# Mutations at an Antibody Interface on an Actinomycetota ACT Domain-Containing Protein

The surface covered by the binder was a sheet edge and its neighbouring loops, with exposed aromatic rings, one prominent acidic residue and basic groups close by. It belongs to an ACT domain-containing protein from Actinomycetota; ACT domains are small folds, often regulatory, that commonly bind amino acids.

Target sequence: MKVKQLTVFLENRSGRLAEVADILGRADINIRGFSTTEAAEYGILRLILTDPERARALLHDAGFTTHFSEVLCVKVEDVPGGLAGVLAQLAGAGVSIDYLYSISFWNICFAVRDIDRAVDLLKDEVTLLTDEEVRGL

The binder was an antibody Fv, with heavy-chain residues marked H: and light-chain residues L:, each chain numbered sequentially from its first residue.

Starting design: VH: QVQLQESGPGLVKPSETLSLTCAVSGHIIGEDDVLGWIRQPPGRGLEWIGSILEGIPPRTNPSLKSRATISVDTSKNQFSLKLNSVTAADTAVYYCARRLLPRPGFQYWGQGTLVTVSS VL: DIQLTQSPSFLSASVGDRVTIICRASQGIDNKLAWYQQKPGKAPKLLIYAASNLQSGVPSRFSGSGSGTEFTLTISSLQPEDFATYYCQQNKELPLTFGQGTKVEIK

Co-folded model of the target and the binder:
Amino acid sequence: MKVKQLTVFLENRSGRLAEVADILGRADINIRGFSTTEAAEYGILRLILTDPERARALLHDAGFTTHFSEVLCVKVEDVPGGLAGVLAQLAGAGVSIDYLYSISFWNICFAVRDIDRAVDLLKDEVTLLTDEEVRGL
Amino acid sequence: QVQLQESGPGLVKPSETLSLTCAVSGHIIGEDDVLGWIRQPPGRGLEWIGSILEGIPPRTNPSLKSRATISVDTSKNQFSLKLNSVTAADTAVYYCARRLLPRPGFQYWGQGTLVTVSS
Amino acid sequence: DIQLTQSPSFLSASVGDRVTIICRASQGIDNKLAWYQQKPGKAPKLLIYAASNLQSGVPSRFSGSGSGTEFTLTISSLQPEDFATYYCQQNKELPLTFGQGTKVEIK
Repeated sequence: MKVKQLTVFLENRSGRLAEVADILGRADINIRGFSTTEAAEYGILRLILTDPERARALLHDAGFTTHFSEVLCVKVEDVPGGLAGVLAQLAGAGVSIDYLYSISFWNICFAVRDIDRAVDLLKDEVTLLTDEEVRGL
Repeated sequence: QVQLQESGPGLVKPSETLSLTCAVSGHIIGEDDVLGWIRQPPGRGLEWIGSILEGIPPRTNPSLKSRATISVDTSKNQFSLKLNSVTAADTAVYYCARRLLPRPGFQYWGQGTLVTVSS
Repeated sequence: DIQLTQSPSFLSASVGDRVTIICRASQGIDNKLAWYQQKPGKAPKLLIYAASNLQSGVPSRFSGSGSGTEFTLTISSLQPEDFATYYCQQNKELPLTFGQGTKVEIK
């Protein structure tokens, strides 16, 4: 119920995002979802991928700094109020959210404090995807 | 009630290394925490020394010519500054600070510690 | 490096006055500007982030505006506790830089 996220740090941001996308595309690695955050110190690209281990190896060989972390991926119904309902469940369970982003239009990834505790609190309250399910979207 | 507190020697001799630690309480250092060091010479303005995100190489002010090293110790929930080869120009109040991405601006600051560089 | 120039560097005003401080950047910084208040012997306190967003716990008499190269901090009705030095800070590119400060004294 924990999903592997690949984080890529982008220095000298011009053109580096496109380079990452090109490397992954040439390697036939699908991007299930992504998020970008820009700060003066760092460009941060967060990726949910079909093959994150191979992606990291390729990006490392291309000179990128990368890091794995774990996130929750929650199924959200594509209806009015669907996201609001899931956010209310996380809030009611006392789950602290660091950031979130959408992957495929039915699912939202959440970076949370104390992910193992969050899984225990949420597994019966929301639909958590497994890492294998996310890769196979 | 997140709190940051600087600690370290208040007096450092020229050519030696200034070493400071910032203890973070009320919050566990996480992926979105940009941890910074800023200094202020007495009666003068603010100068950014550098920033670090846990697990990533730090960024430092080029004006310090690579004299600054910033690190995080997640086991102690602390981060540190080392500034080598100090001179009188490095005399300042040193602040540690925390910024939560993606917001521009440091939301949390330590109280500051004066470091005097003198023979 | 992006230079930030504040004007005025010093002002004296009465309680109740509307106070305006300008920060001008040497090149465009979008909305990536913060404003801080610093009282003597204390650390800076964040007032405004992203040019116009009021930080939690900051009184509504403080406001920020501007984008690109010119930014304004406004105190709509100056209070005795607003006696301080104010700094702008850009977060568009490294090194992060601060304005030289504006000292506000109450008459």

On the target, strand residues F9, Y42, R46 and Y99 and loop residues A40 and E41 formed the centre of the site. In the starting design, H:E31 hydrogen-bonded to target Y99, and H:D32 formed a salt bridge with target R46. H:S51, H:R59 and H:R99 all engaged target E41, while H:L53, H:I56 and H:P57 lay against target Y42. L:L94 covered target A40 and E41. Structures and outcomes alike were computed; none was measured in an experiment.

## 1. H:I52Y

The first trial made the mutation H:I52Y in CDR-H2. Predicted binding was weaker than for the starting design, which was retained. I52 had only grazed target Y42, and the model could not place Y52 reliably. The larger, more polar side chain may have been hard to accommodate there.

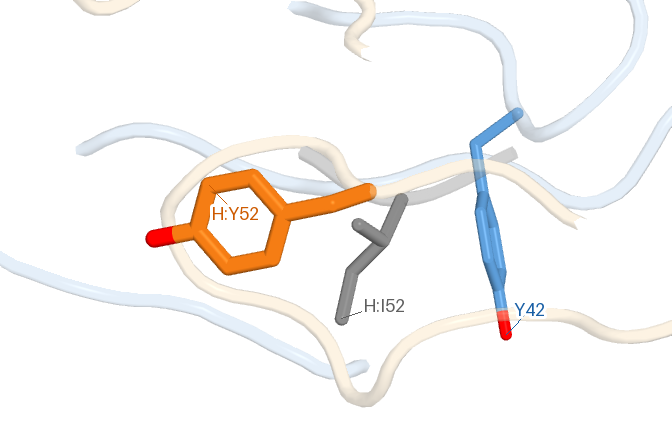
Close-up of H:I52Y beside target Y42, with the old side chain in gray, the new one in orange and the target residue in blue. Here and below, any dashes link polar atoms that lie close in one sampled model; only those that persist from model to model count as bonds in the text.

## 2. L:E93I

The next mutation, L:E93I, replaced an acid with a greasy side chain in CDR-L3. Computed binding was essentially unchanged, and the best design so far stayed in place. Both E93 and I93 touched target A40 only lightly, which probably explains why so large a change in polarity mattered little.

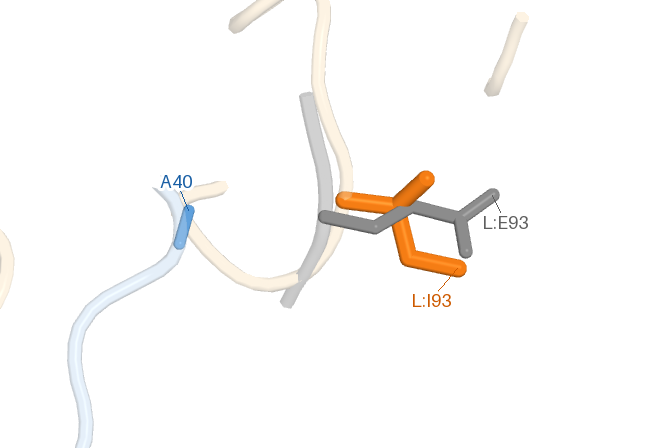
Close-up of L:E93I beside target A40.

## 3. H:S51T

In CDR-H2, H:S51T added a methyl group while keeping the hydroxyl. Predicted affinity neither increased nor decreased appreciably, so S51 was kept. T51 preserved the hydrogen bond and the packing against target E41, and H:E31 gained a hydrogen bond to target S69. The shared hydroxyl chemistry plausibly made the two residues interchangeable.

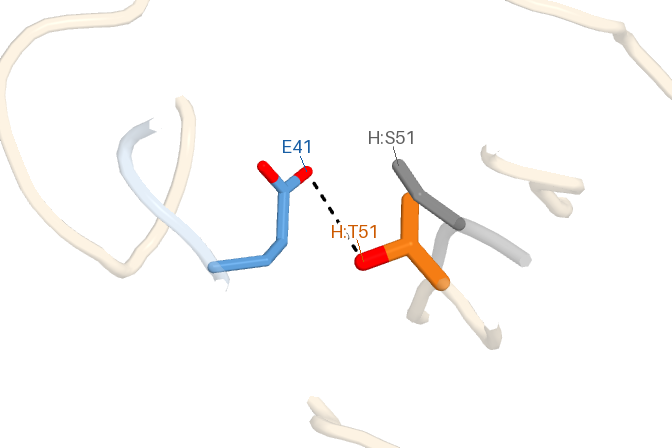
Close-up of H:S51T beside target E41.

## 4. H:E31S

H:E31S removed an acidic side chain from CDR-H1. The mutation was expected neither to help nor to hurt, and the best design so far was unchanged. E31 had hydrogen-bonded to target Y99; S31 lost that bond and only brushed target H67. The contacts did not show what offset the loss.

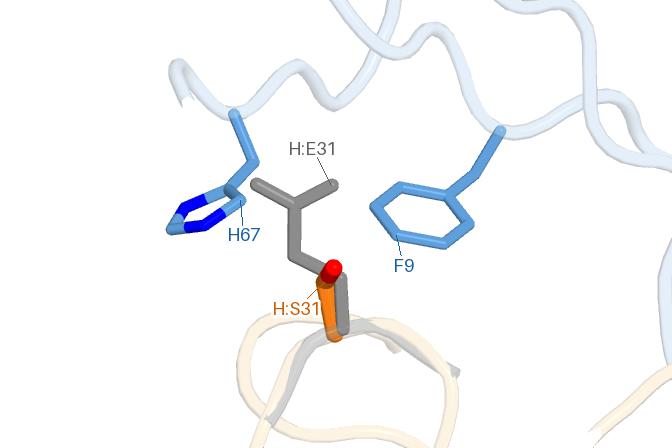
Close-up of H:E31S beside target F9 and H67, with the old binder laid onto the new pose.

## 5. H:D32N and H:E54L

This trial combined H:D32N in CDR-H1 with H:E54L in CDR-H2. Predicted binding was stronger, and the pair was carried forward as the best design so far.

D32 had held target R46 through a salt bridge and packed on target Y99. N32 gave up the charge but still hydrogen-bonded to R46, kept its packing on Y99 and added a hydrogen bond to the backbone of target D98. Removing a negative charge near D98 may have helped. Neither E54 nor L54 made a steady target contact, but the mutations were made together, so the gain could not be assigned to either. Nearby, H:E31 gained a backbone hydrogen bond to R46 and a hydrogen bond to target S69, while H:L53 shifted its packing from target Y42 to E41.

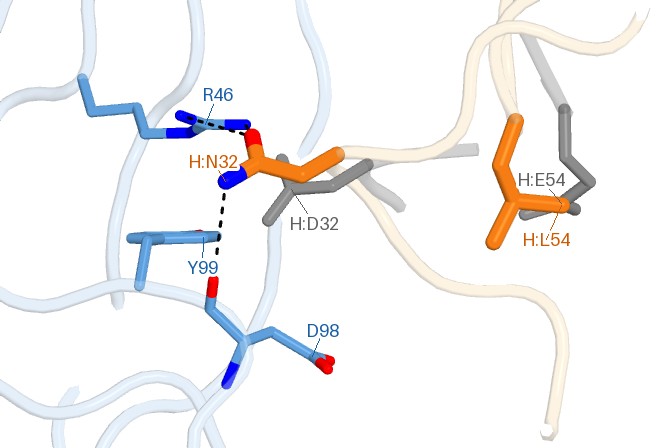
Close-up of H:D32N and H:E54L, with target R46, D98 and Y99 drawn.

## 6. H:R99H

In CDR-H3, H:R99H exchanged a long, charged side chain for a shorter ring. Computed binding stayed level with the best design so far, which kept R99. The salt bridge from R99 to target E41 gave way to a hydrogen bond and packing by H99 on the same residue. Histidine's polarity may have been enough to compensate. Around it, H:L53 moved from E41 back to target Y42, and H:R59 lost its packing on E41.

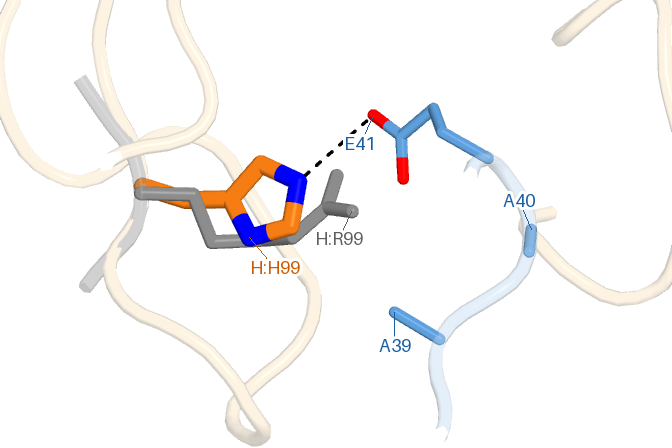
Close-up of H:R99H beside target A39, A40 and E41.

## 7. H:R99G and H:P102A

Two CDR-H3 mutations, H:R99G and H:P102A, were made together. Predicted affinity decreased sharply, and both were dropped. R99 had formed the salt bridge with target E41, while P102 had only skimmed target T37; neither replacement was placed with confidence. Because R99H had held level, loss of the salt bridge alone was a doubtful explanation, and the contacts did not separate the two mutations.

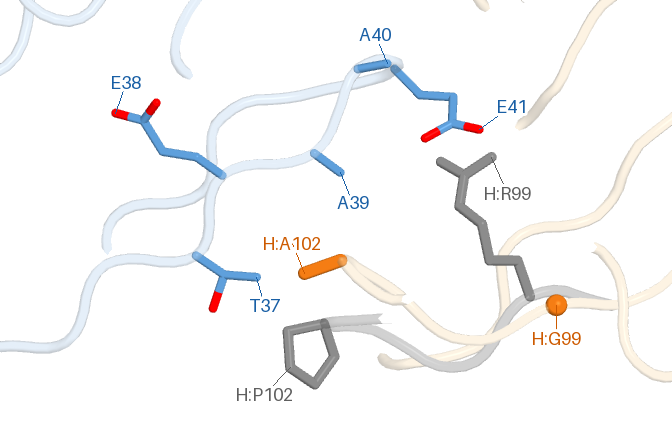
Close-up of H:R99G and H:P102A, with target T37, E38, A39, A40 and E41 drawn.

## 8. H:N32W

H:N32W put a large aromatic side chain at the CDR-H1 position changed in trial 5. The mutation was expected to hurt badly, and N32 stayed. N32 had bonded to target R46 and to the backbone of target D98 while packing on target Y99. W32 had no reliable placement, perhaps because its bulk did not suit a position filled by a small polar residue.

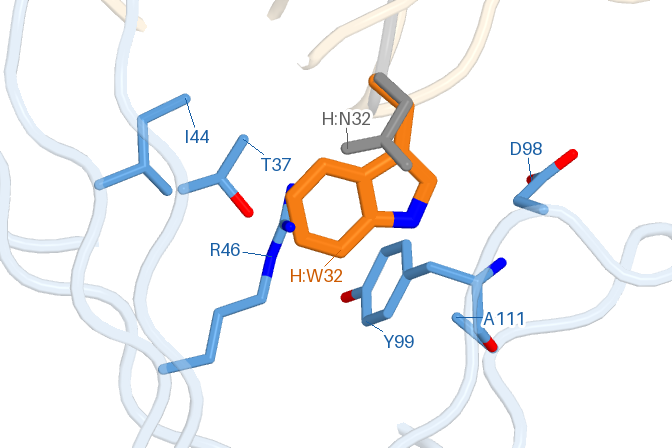
Close-up of H:N32W with target T37, I44, R46, D98, Y99 and A111, the variant laid onto the earlier design's pose.

## 9. L:L94F

In CDR-L3, L:L94F replaced one hydrophobic side chain with a larger, aromatic one. Computed binding went down by a wide margin, and L94 was retained. L94 had packed on target A40 and E41; F94 packed on E41 and Y42 instead. H:V34 and H:L53 gained packing on Y42, and H:R99 gained a hydrogen bond to the backbone of target A39. Against this, H:S51 lost its contacts with E41, and H:E31 lost its backbone hydrogen bond to target R46. The larger ring may have disturbed these neighbours.

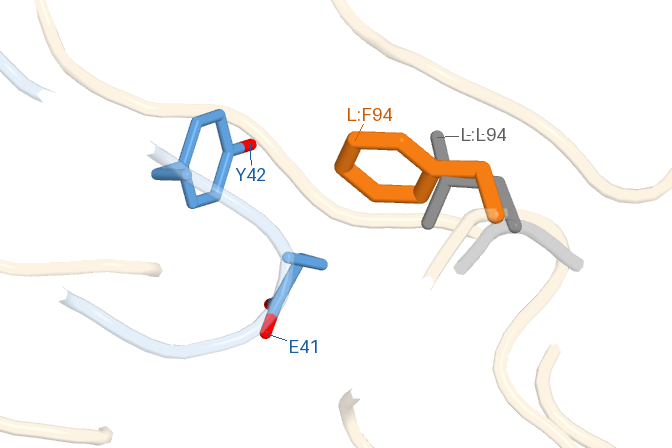
Close-up of L:L94F beside target E41 and Y42, with the old binder laid onto the new pose.

## 10. H:L53E and L:E93D

This trial paired H:L53E in CDR-H2 with L:E93D in CDR-L3. Predicted binding was far weaker than for the best design so far, which was kept. L53 had packed on target E41 and I44, while L:E93 had only grazed target A40. Neither new side chain was confidently positioned. An acid at H:53 would have swapped a greasy contact for a negative charge near E41, a plausible cause, although the pairing left the blame unproven.

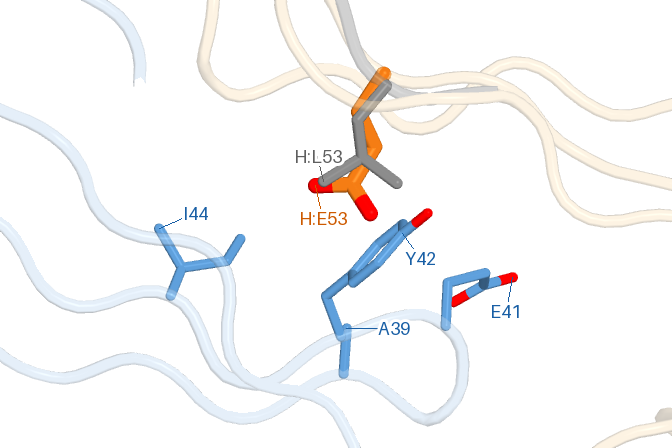
Close-up of H:L53E with target A39, E41, Y42 and I44, the variant laid onto the earlier design's pose.

## 11. H:H27K and H:I28V

H:H27K and H:I28V changed neighbouring residues in CDR-H1. Together they left predicted affinity about where it was, and neither was adopted. H27 had lightly touched target R113, and K27 made no steady contact. I28 had packed on R113; V28 still did, and added a backbone hydrogen bond to it. The similar hydrophobic character of I and V may account for the preserved packing.

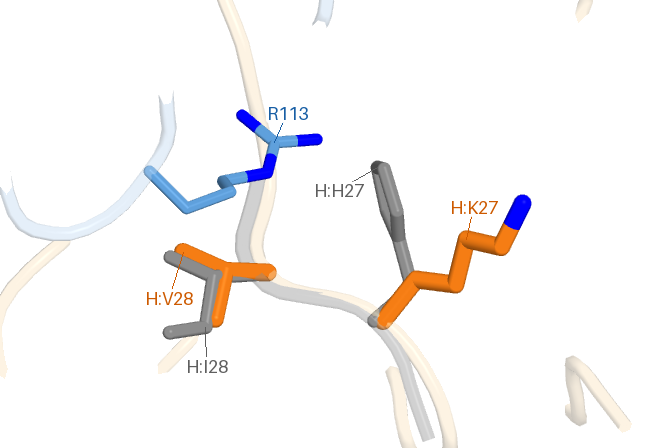
Close-up of H:I28V and H:H27K beside target R113.

## 12. H:R59G

H:R59G stripped the whole side chain from a CDR-H2 position. Computed binding fell steeply, so R59 remained. It had hydrogen-bonded to the backbone of target E41 and packed on E41 and Y42. G59 was not confidently placed and had no side chain to replace those contacts, the likeliest reason for the drop.

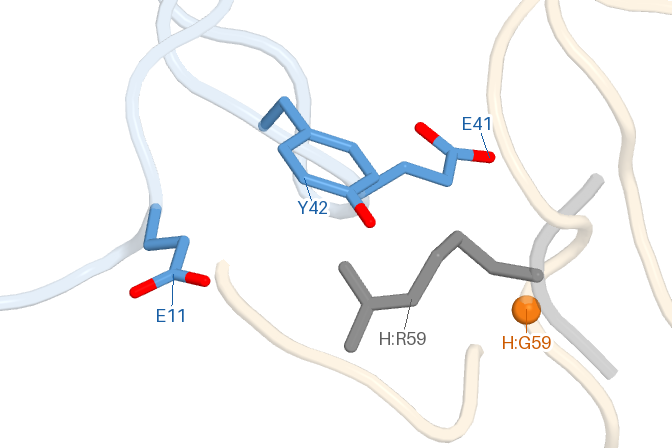
Close-up of H:R59G with target E11, E41 and Y42 drawn.

## 13. H:S51N

H:S51N returned to the position tested in trial 3, this time with an amide. The mutation was expected to hurt, and S51 was kept. N51 itself retained the hydrogen bond and packing on target E41. The losses lay nearby: the backbone hydrogen bond from H:E31 to target R46, the packing of H:L53 on target I44 and that of H:R59 on E41. N is larger than S or T, which may have disturbed the fit.

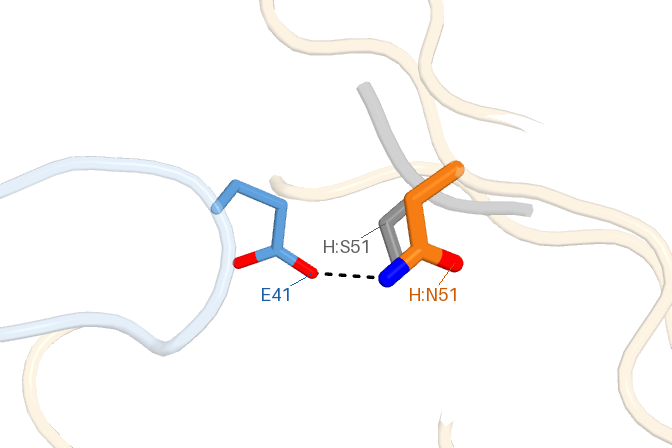
Close-up of H:S51N beside target E41.

## 14. H:E31D

In CDR-H1, H:E31D shortened the side chain while keeping its negative charge. Predicted affinity increased, and D31 entered the best design so far. E31 had hydrogen-bonded to target S69 and Y99 and, through its backbone, to target R46. D31 kept all three bonds, added one to target Q5 and packed on Y99, although H:L101 lost its packing on target A39. The shorter acid appeared to suit this polar patch better.

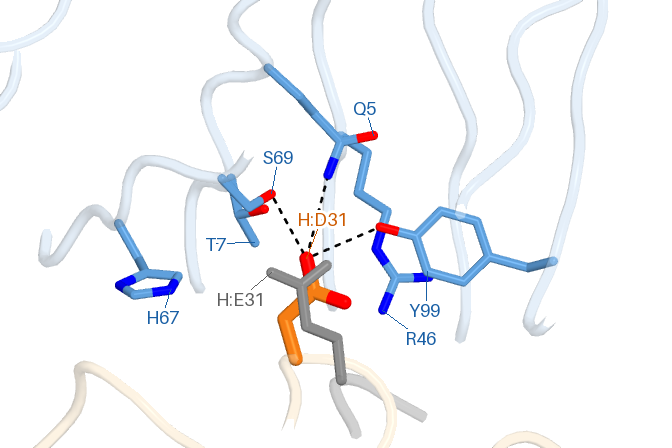
Close-up of H:E31D with target Q5, T7, R46, H67, S69 and Y99 drawn.

## 15. H:I56G

H:I56G removed a hydrophobic side chain from CDR-H2. Computed binding went up, and G56 was carried forward. I56 had packed on target F9, Y42 and T65, whereas G56 only skimmed them. Its neighbours made up ground: H:L53 gained packing and a backbone hydrogen bond on Y42, though it lost its packing on target E41, and H:P57 gained packing on F9. Less bulk at H:56 may have let them settle closer.

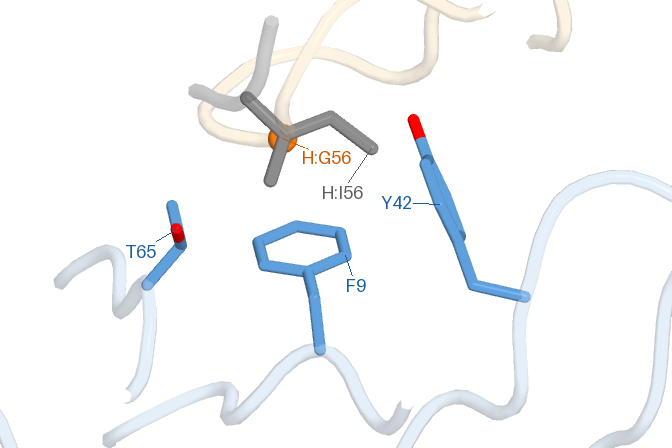
Close-up of H:I56G beside target F9, Y42 and T65.

## 16. H:P102E

In CDR-H3, H:P102E introduced a negative charge. Predicted binding was neither stronger nor weaker to any clear degree, and P102 stayed. P102 had touched target T37 only faintly, and E102 made no steady contact, while H:L101 gained packing on target I44. So marginal a contact probably had little to lose.

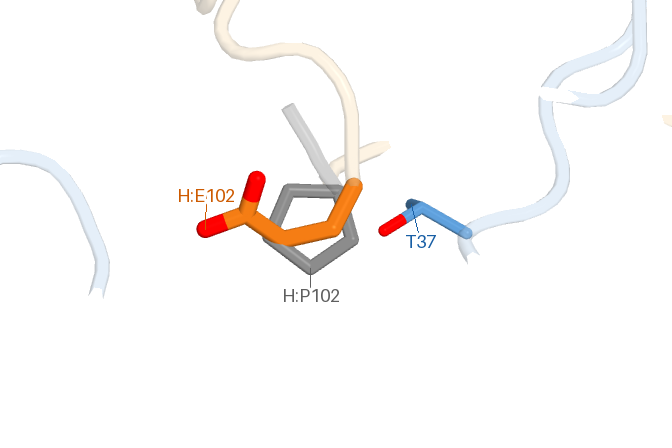
Close-up of H:P102E beside target T37.

## 17. H:I28S and H:R99H

This trial joined H:I28S in CDR-H1 to H:R99H in CDR-H3. The combination was expected to make little difference, and the best design so far stood. I28 had made no steady contact in that design; S28 formed a backbone hydrogen bond to target R113, and H:H27 packed on the same residue. H99 lost the salt bridge to target E41 without a steady replacement, while H:L101 gained packing on target I44. These gains may have offset the loss.

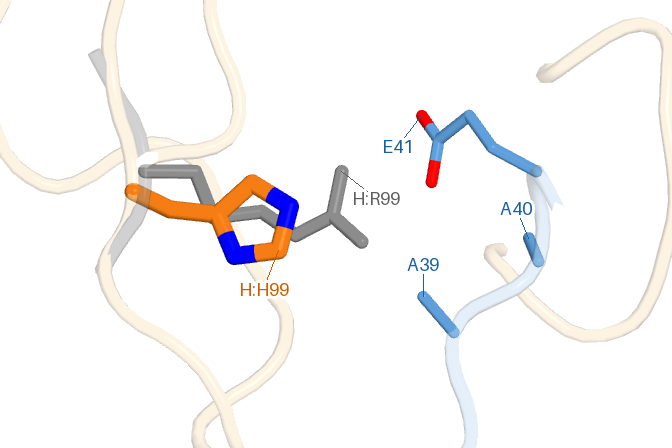
Close-up of H:R99H beside target A39, A40 and E41.

## The final design

The overall best was the design reached in trial 15, carrying H:E31D, H:D32N, H:E54L and H:I56G. Its predicted binding was far stronger than that of the starting design, and its modelled interface was confident. In that model, H:L54 packed on target H67, a contact not seen when the mutation was introduced.

Final design: VH: QVQLQESGPGLVKPSETLSLTCAVSGHIIGDNDVLGWIRQPPGRGLEWIGSILLGGPPRTNPSLKSRATISVDTSKNQFSLKLNSVTAADTAVYYCARRLLPRPGFQYWGQGTLVTVSS VL: DIQLTQSPSFLSASVGDRVTIICRASQGIDNKLAWYQQKPGKAPKLLIYAASNLQSGVPSRFSGSGSGTEFTLTISSLQPEDFATYYCQQNKELPLTFGQGTKVEIK

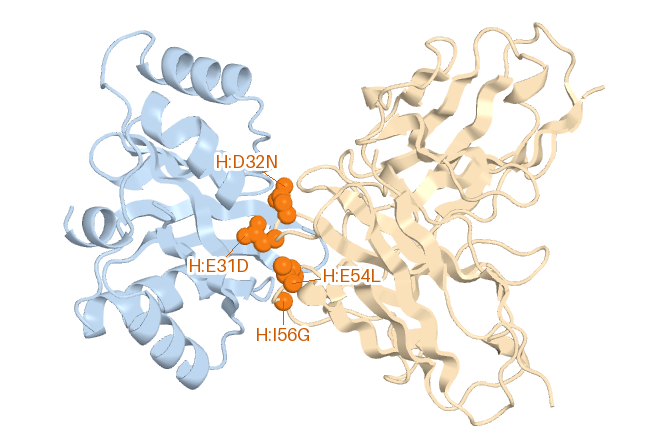
The whole final complex, with the target in pale blue, the binder in pale orange and the side chains that differ from the start as orange spheres.

## What this target wants from a binder

The predictions favored a short acid at H:31, facing target Q5, S69 and Y99, and a small polar residue at H:32, facing R46 and Y99. The benefit of N over D at H:32 remained tied to H:E54L, and a large W there was strongly disfavored.

Around target E41, the predictions favored a small hydroxyl residue at H:51, with S and T equivalent and N worse, and a long basic side chain at H:59, where G was costly. R at H:99 formed a salt bridge, but H was tolerated in both trials; the failure of G there came with H:P102A and could not be isolated.

For the hydrophobic part of the site, L at H:53 and P at H:57 covered target F9 and Y42, though H:57 was never varied. An acid at H:53 looked unwise, with the doubt that it was tested alongside L:E93D. L suited L:94 better than F, and G was preferred over I at H:56. Y was disfavored at H:52.

The edges were more forgiving: the changes tried at H:27 and H:28, H:P102E and L:E93I made little predicted difference. H:R98 sat close to target R113 with like charge, a possible weakness that no trial examined. Overall, the predictions favored matching charge and polarity around E41, R46 and Y99, keeping compact hydrophobic contacts over F9 and Y42, and avoiding added bulk where the fit was already close.